# Nanobody mutations at a helix-and-strand surface of TusB

The surface covered by this nanobody lies on TusB, a sulfurtransferase complex subunit from Methanothermobacter. It combines a helix near the C-terminus, bearing hydrophobic and acidic side chains, with the last strand and a few nearby strand and loop residues.

Target sequence: MGSVGFLVTKSPSELSFKTFLDLLDIWCEEYLKVYLISNGIYAAMEGNRYSHTIREISRTGNVFARKEDLMARGITREMLIDGVEVLEGLDRVVVDIMENLDMVFTF

Starting nanobody: EVQLVESGGGLVQPGRSLTLSCAASGFSLYFSMAGWYRQAPGKQRELVAAIFRRLHYDADSVKGRFTISRDNAKNSIYLQMNSLRPEDTALYYCAAPQQFPELKTYWGQGTQVTVSS

In silico complex, binder last:
């Protein structure tokens, strides 16, 4: 079974975010990992324009938000979509992208 | 055509420093993760450090001693290696995983680093 990763640095308000969602829909039958970092962590917040889409993906525990980016912006776990996992650091993300995932898209 | 060209290897004494360079062509390092691997004789290749935009990774074996960086104007990444030890002796490769549609990792030819007294 193939694995597909999405590394998202852009917020829901940026043009490239729509492209991410379109590709996500195309590859939705694969094993997915979605890493939200930098401004991408805003997609993990409850109430954003696409929060229903992110919630559906997160039901399988495949959506991650970087703790350091959340803390830098004053975002608490209570503000996050239920099911989003908080990651400390980048080690897992880097190893997955460099070695473990079959395909990676970055935004 | 994608190319990665390493430079900066050499023979150095233990405790000294060395800087490796990797120049990329055919794609932008700003939008791609890239990193350094090393392989010593008889050992498996290991990921040493990687960079994506402002984000950095370094392996436990080199943490605190090696620093990866990127210069977007030169489309290059660098590995600053401090406090070198004999066990750092290896062939060092620059690598970049390619995304759709290429679906393969591009590798440089490698630059030898030898740390000996």
């Amino acid at each position: 079974m193939g694995s597909v990763g999405f590394l998202v640095t852009k917020s829901p308000s940026e043009l490239s975010f729509k492209t991410f969602l379109d590709l996500l829909d195309i590859w939705c039958e694969e094993y997915l990992k979605v890493y939200l970092i930098s401004n991408g962590i805003y997609a993990a917040m409850e109430g954003n324009r696409y929060s229903h889409t992110i919630r559906e993906i997160s039901r399988t525990g495949n959506v991650f938000a970087r703790k350091e980016d959340l803390m830098a912006r004053g975002i608490t776990r209570e503000m996050l979509i239920d099911g989003v996992e908080v990651l400390e650091g980048l080690d897992r993300v880097v190893v997955d992208i460099m070695e473990n995932l079959d395909m990676v898209f970055t935004f | 055509e994608v190319q990665l060209v390493e430079s900066g290897g050499g023979l150095v004494q233990p405790g000294r420093s060395l800087t490796l360079s990797c120049a990329a062509s055919g794609f932008s390092l700003y939008f791609s993760m890239a990193g350094w691997y090393r392989q010593a004789p008889g050992k498996q290749r290991e990921l040493v450090a990687a960079i994506f935009r402002r984000l950095h990774y370094d392996a436990d074996s080199v943490k605190g001693r090696f620093t990866i960086s990127r210069d977007n104007a030169k489309n290059s990444i660098y590995l600053q290696m401090n406090s070198l030890r004999p066990e750092d002796t290896a062939l060092y490769y620059c690598a970049a995983p390619q995304q759709f549609p290429e679906l393969k990792t591009y590798w440089g030819q490698g630059t030898q680093v030898t740390v000996s007294s």

All structures and binding effects described here were computed, and none was measured. Numbering runs sequentially along each chain and follows no antibody scheme. Residues belong to the nanobody unless marked as the target's. Each mutant was made from and compared with the parent, the best design up to that point, and its mutations were carried forward only where stated.

## 1. Phe100Thr

Phe100Thr, in CDR3, was predicted to leave binding about the same. Neither the starting design nor the mutant could be placed reliably on the target, so there were no contacts to compare.

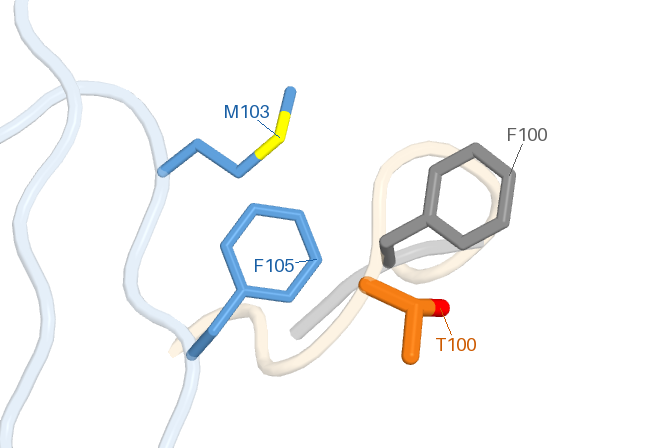
Phe100Thr, with the old side chain in gray, the new one in orange, and target Met103 and Phe105 in blue. Dashes in these pictures mark polar contacts in a single prediction; some don't hold up in repeat predictions, and the text doesn't count them.

## 2. Tyr57Trp

The CDR2 mutation Tyr57Trp was predicted to strengthen binding greatly, and this mutant became the parent. The nanobody now had a credible pose, in which Trp57 lay against Leu90, Asp91 and Val94 of the target helix and hydrogen-bonded to that aspartate. Tryptophan offers a broader ring system than tyrosine while still donating a hydrogen bond, which probably suited this partly greasy, partly acidic patch.

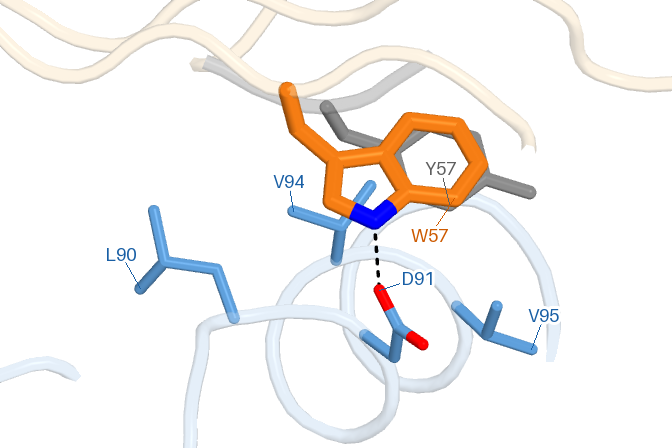
Tyr57Trp beside target Leu90, Asp91, Val94 and Val95.

## 3. Gly35Asp and Phe52Ile

Together, Gly35Asp in CDR1 and Phe52Ile in CDR2 were predicted to weaken binding severely. In the parent, Gly35 grazed target Met98, and Phe52 rested on target Leu7 and Thr106. The mutant had no dependable pose. A charge beside methionine, the missing aromatic ring, or both could have been responsible.

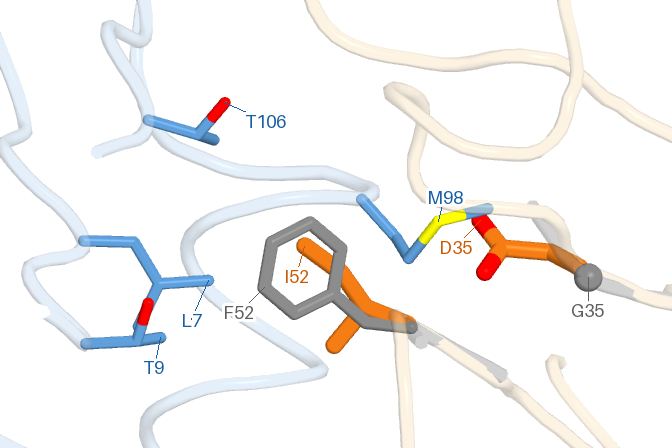
Gly35Asp and Phe52Ile laid onto the parent's pose, with target Leu7, Thr9, Met98 and Thr106.

## 4. Pro97Ile

Pro97Ile, in CDR3, was predicted to weaken binding sharply. Pro97 had nestled against target Ile97 and Met98, and without it no convincing pose emerged. Isoleucine is also hydrophobic, so proline's shape or its restraint of the loop backbone may have been what mattered.

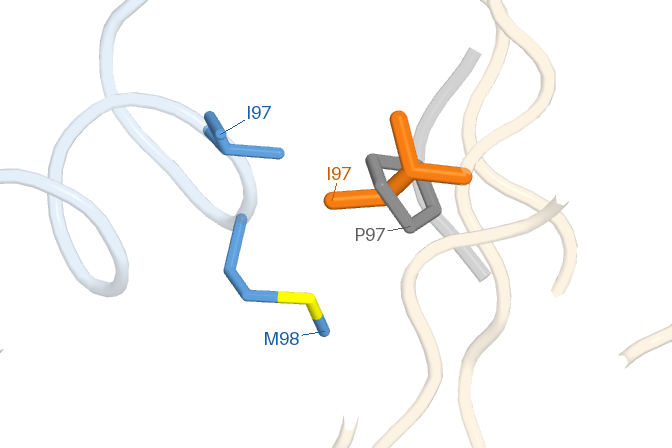
Pro97Ile laid onto the parent's pose, near target Ile97 and Met98.

## 5. Gly35Val

In CDR1, Gly35Val was predicted to weaken binding. Where Gly35 had brushed target Met98, Val35 met target Leu23, with the nanobody in a different pose. Adding a side chain here may have made the original fit against the helix less favorable.

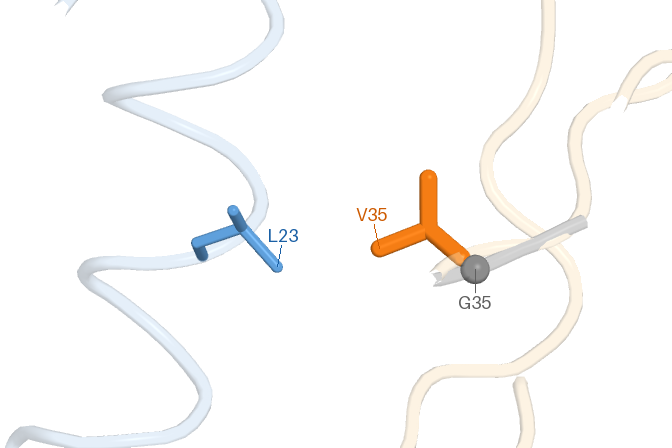
Gly35Val and target Leu23, with the parent laid onto the new pose.

## 6. Pro101Gln

Predicted binding was essentially unchanged by Pro101Gln in CDR3. Neither residue made lasting contact with the target. Packing of Gln98 on target Asp102 and of Phe100 on target Met103 disappeared, at no evident cost.

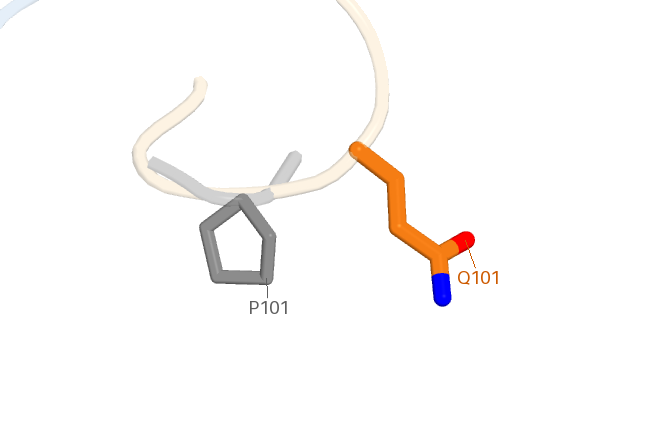
Pro101Gln, with no target residue close enough to be drawn.

## 7. Phe100Ile

The CDR3 mutation Phe100Ile was predicted to make little difference to binding. Phe100 had touched target Trp27, Met103 and Phe105, whereas Ile100 found no steady partner, and Gln98 stopped packing against target Asp102. The ring's contacts apparently added little in this parent.

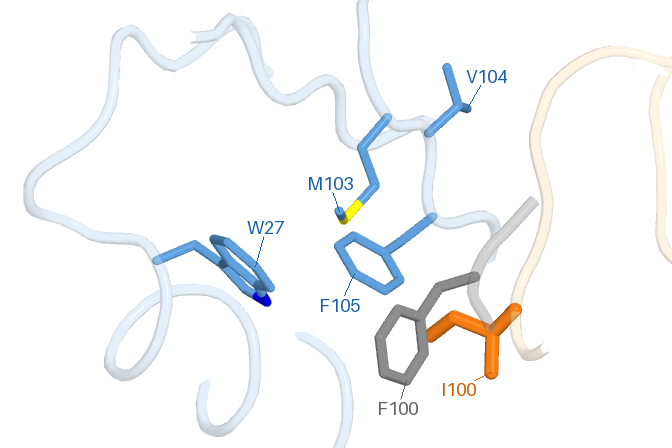
Phe100Ile with target Trp27, Met103, Val104 and Phe105.

## 8. Gly35Leu and Phe100His

Combining Gly35Leu in CDR1 with Phe100His in CDR3 was predicted to weaken binding greatly. The parent had held Gly35 near target Met98 and Phe100 against target Trp27, Met103 and Phe105, but the mutant could not be placed with confidence. The earlier single mutants cast more suspicion on position 35, although neither of these mutations was tested alone.

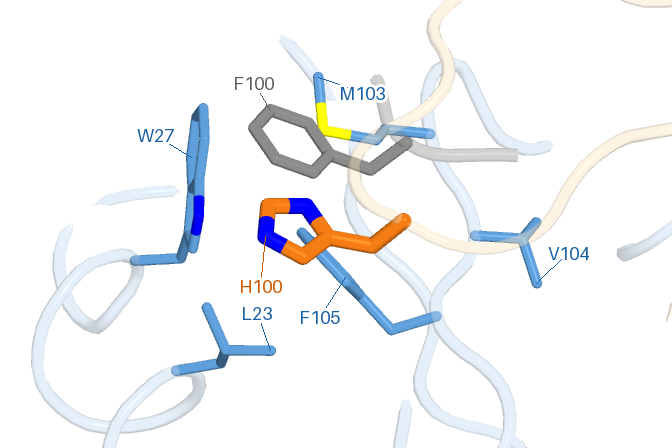
Phe100His laid onto the parent's pose, with target Leu23, Trp27, Met103, Val104 and Phe105.

## 9. Phe100Gly

With Phe100Gly in CDR3, predicted binding stayed about level. The ring's packing on target Trp27, Met103 and Phe105 gave way to a backbone-to-backbone hydrogen bond with target Val104. Gln99 gained packing on target Thr106 and a hydrogen bond to its backbone, while Leu103 replaced Gln98 in packing against target Asp102. These gains may have offset the losses.

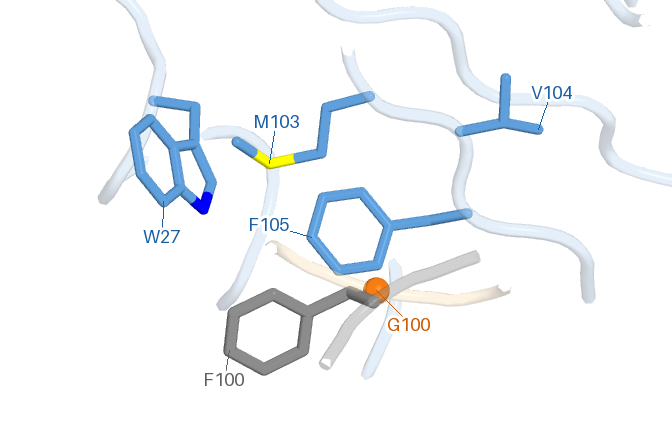
Phe100Gly with target Trp27, Met103, Val104 and Phe105.

## 10. Arg53Leu and Glu102Arg

Arg53Leu in CDR2 and Glu102Arg in CDR3 were jointly predicted to strengthen binding, and both were carried forward. Arg53 had hydrogen-bonded to target Thr9 but sat near the like charge of target Lys10; Leu53 merely skimmed that threonine. Arg102 lightly touched target Met103, whereas Glu102 had made no steady contact.

Phe31 traded a backbone hydrogen bond to target Thr106 for packing on target Thr106 and Phe107. Phe52 reached target Ile37, and Phe100 left target Met103. Relief of charge repulsion is a plausible explanation, but the two mutations cannot be credited separately.

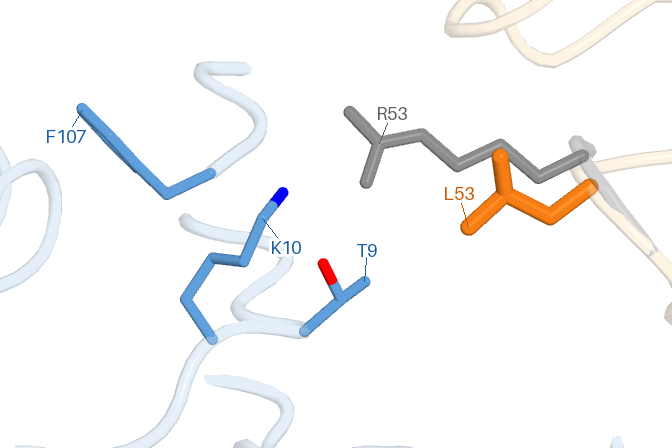
Arg53Leu beside target Thr9, Lys10 and Phe107.

## 11. Leu53Pro and Gln99Leu

Pairing Leu53Pro in CDR2 with Gln99Leu in CDR3 was predicted to weaken binding. The pose shifted, and position 53 went from grazing target Thr9 to packing on target Thr106. Leu99 kept glutamine's contact with target Val104 but lacked its hydrogen bond to target Thr106.

Phe52 gained target Val94 and Ile97, but Phe31 lost target Thr106 and Phe107, Met33 lost target Val94, and Arg54 approached the positive charge of target Lys10. Either mutation could have driven this rearrangement.

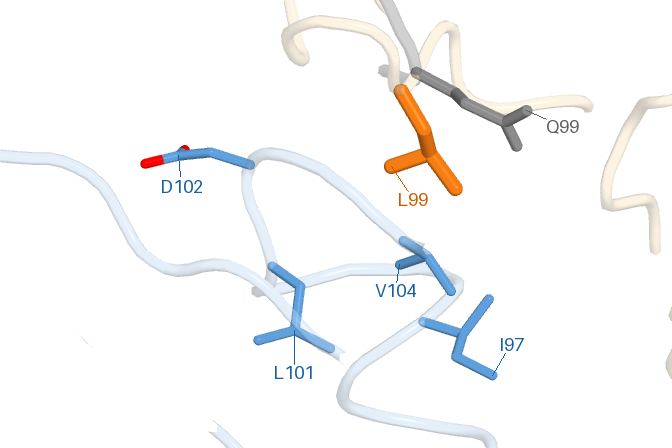
Gln99Leu with target Ile97, Leu101, Asp102 and Val104, the parent laid onto the new pose.

## 12. Phe52Glu

Phe52Glu, in CDR2, was predicted to weaken binding. The ring had spanned target Leu7, Thr9, Ile37 and Thr106; glutamate kept only the last, adding a hydrogen bond to it. In the shifted pose, Arg54 lay on both target threonines, close to target Lys10. Phe31 lost its packing, and Pro97 left target Ile97. A hydrogen bond seemed a poor exchange for broad nonpolar coverage.

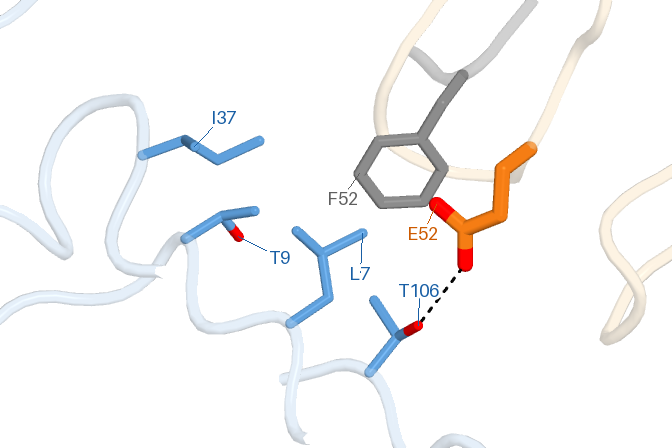
Phe52Glu among target Leu7, Thr9, Ile37 and Thr106.

## 13. Gln99Leu

On its own, Gln99Leu in CDR3 was predicted to weaken binding. Leucine still lay against target Val104, but its side chain could not hydrogen-bond to target Thr106. Phe31 also came away from target Thr106 and Phe107, and Phe52 from target Thr9. The glutamine amide may therefore have helped seat the other loops.

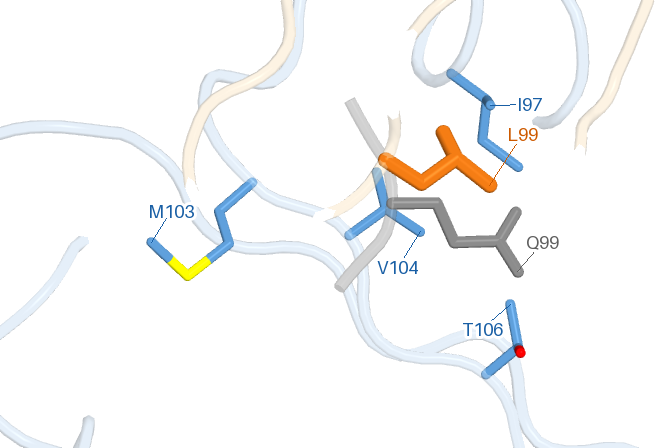
Gln99Leu near target Ile97, Met103, Val104 and Thr106.

## 14. Phe52Trp and Phe100Trp

The mutant carrying Phe52Trp in CDR2 and Phe100Trp in CDR3 was predicted to bind far more weakly. Trp52 retained target Leu7, Thr9 and Thr106 but not Ile37. Trp100 preserved the backbone bond with target Val104 and the packing on target Phe105. Elsewhere, Phe31's packing and Gln99's hydrogen bond to target Thr106 vanished. The larger rings may have disturbed their neighbors, though the share of each is unknown.

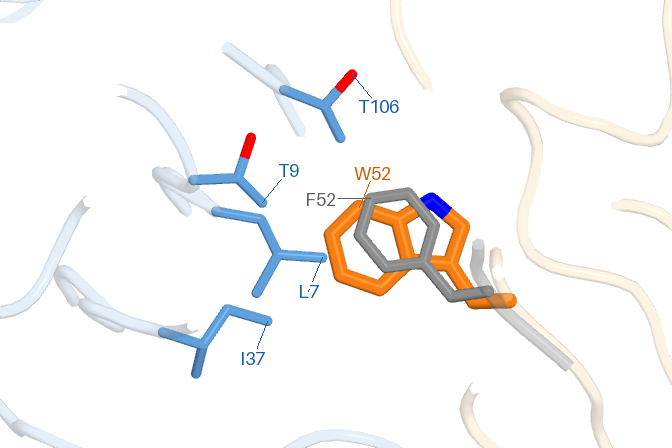
Phe52Trp among target Leu7, Thr9, Ile37 and Thr106.

## 15. Gly35Ile and Gln98Arg

Gly35Ile in CDR1, together with Gln98Arg in CDR3, was predicted to weaken binding. Ile35 packed against target Val94 and Met98, where glycine had only brushed the methionine. Arg98 kept glutamine's contacts with target Asp102 and Met103 but lost the backbone bond with target Val104.

Leu47, Leu53 and Leu55 gained packing on target Val94, Thr9 and Ile37 respectively, while Phe31 lost its packing and Met33 left target Met98. The added hydrophobic contact apparently did not make up for the losses, whichever mutation caused them.

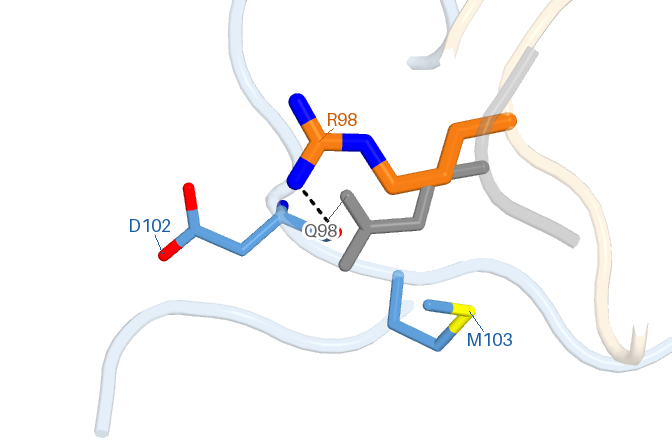
Gln98Arg beside target Asp102 and Met103.

## 16. Ala34Met

The CDR1 mutation Ala34Met was predicted to strengthen binding, and this mutant became the parent. Both alanine and methionine made only glancing contact with target Met98, but Ala50 newly packed against target Val94. The direct contacts do not explain the gain; a small adjustment within the nanobody is one possibility.

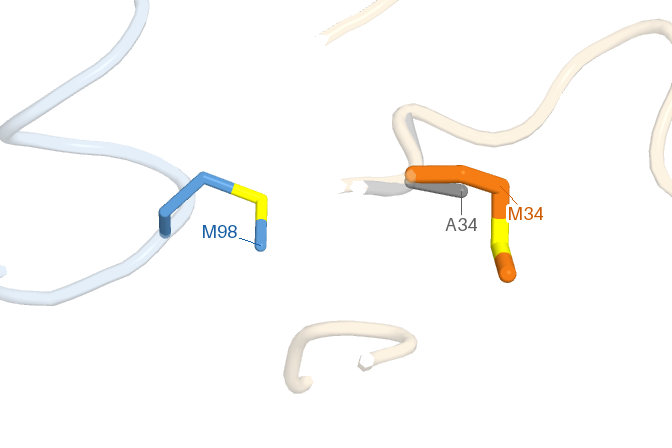
Ala34Met near target Met98.

## 17. Gln99Leu and Phe100Gly

The adjacent CDR3 mutations Gln99Leu and Phe100Gly were predicted to weaken binding severely. Gln99's hydrogen bond to target Thr106 and Phe100's backbone bond with target Val104 were both gone, and packing at these positions faded to light touches along target Met103 to Phe105. Phe31 lost its packing, and Gln98 left target Met103. CDR3 appeared to have loosened from the strand.

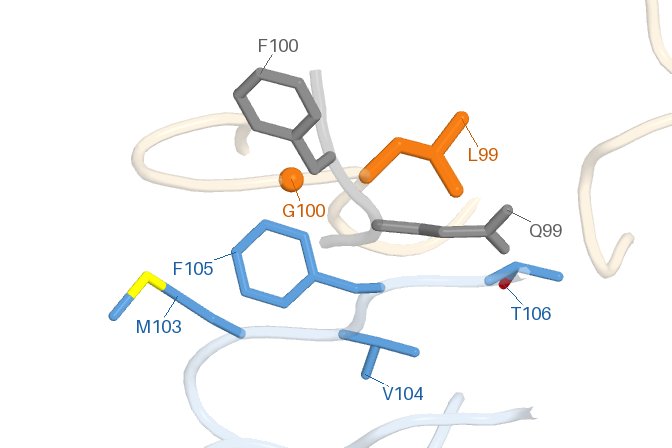
Gln99Leu and Phe100Gly along target Met103, Val104, Phe105 and Thr106.

## 18. Pro101Gln

On this parent, Pro101Gln in CDR3 was predicted to weaken binding. Pro101 had no steady target contact, and Gln101 only grazed target Asp102 and Met103. However, Gln98 lost its hydrogen bonds to the backbone of target Asp102 and Val104, along with its packing on target Met103. Proline may have supported a loop shape that mattered more here than in mutant 6, where the same mutation was neutral.

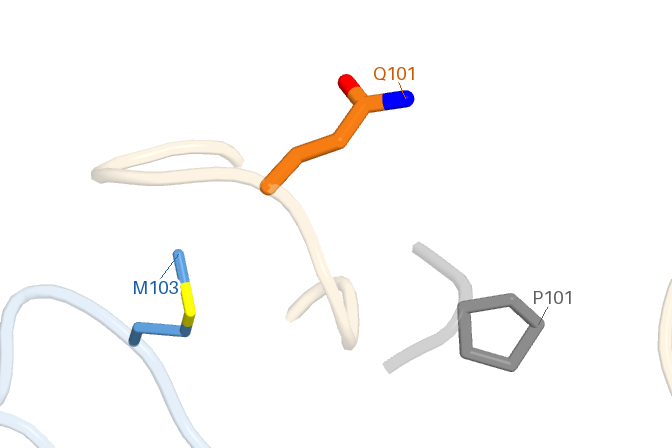
Pro101Gln and target Met103, with the parent laid onto the new pose.

## 19. Phe100Gly

Phe100Gly, in CDR3, was this time predicted to weaken binding. Glycine kept the backbone bond with target Val104 but lost the packing on target Phe105. Phe31 left target Thr106 and Phe107, and Pro97 left target Ile97.

In mutant 9, new hydrogen bonds may have compensated for the ring, whereas this parent already bonded to target Val104 and Thr106. The steeper decline of mutant 17 suggests that Gln99Leu added a cost of its own.

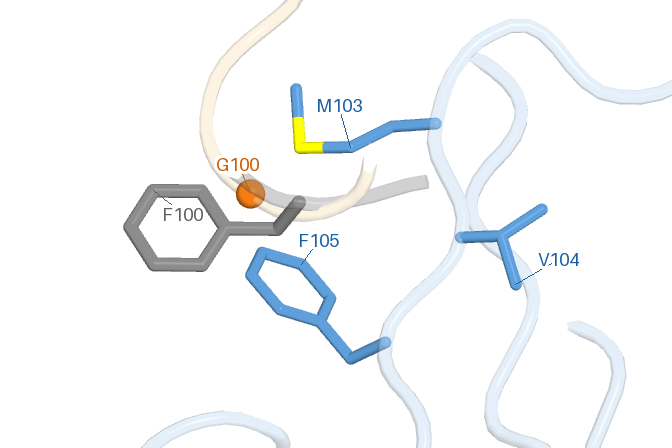
Phe100Gly with target Met103, Val104 and Phe105.

## The resulting design

The best design was mutant 16, carrying Ala34Met, Arg53Leu, Tyr57Trp and Glu102Arg. It was predicted to bind far more strongly than the starting nanobody, with moderate confidence in the modelled interface.

Final sequence: EVQLVESGGGLVQPGRSLTLSCAASGFSLYFSMMGWYRQAPGKQRELVAAIFLRLHWDADSVKGRFTISRDNAKNSIYLQMNSLRPEDTALYYCAAPQQFPRLKTYWGQGTQVTVSS

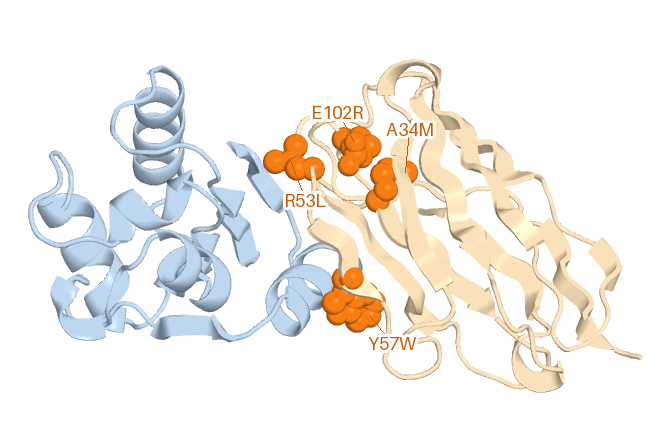
The whole final complex, with the target in pale blue, the nanobody in pale orange, and side chains that differ from the start as orange spheres.

## What this target wants from a binder

On the target helix, the predictions favored hydrophobic packing with hydrogen bonds to the acidic residues. Tryptophan at 57 supplied both and gave the largest predicted gain, while proline at 97 was much preferred to isoleucine. Met33, Leu47, Ala50 and Leu55 added packing, and framework Tyr37 hydrogen-bonded to target Glu99, although none of these was varied.

Along the target's last strand, the predictions favored backbone pairing of Gln98 and Phe100 with target Val104, and a hydrogen-bonding glutamine at 99. Nearby, they favored phenylalanine at 52 over target Leu7 and Ile37. Phe31 covered target Thr106 and Phe107, a contact lost in most of the later mutants predicted to bind more weakly. Met34 and the pair Leu53 and Arg102 helped despite little direct contact.

The predictions argued against replacing Gly35, putting an acid at 52 or leucine at 99, and, more tentatively, bringing positive charge near target Lys10. They also favored keeping Phe100 and Pro101, which seemed dispensable in an earlier parent but mattered once the interface had improved.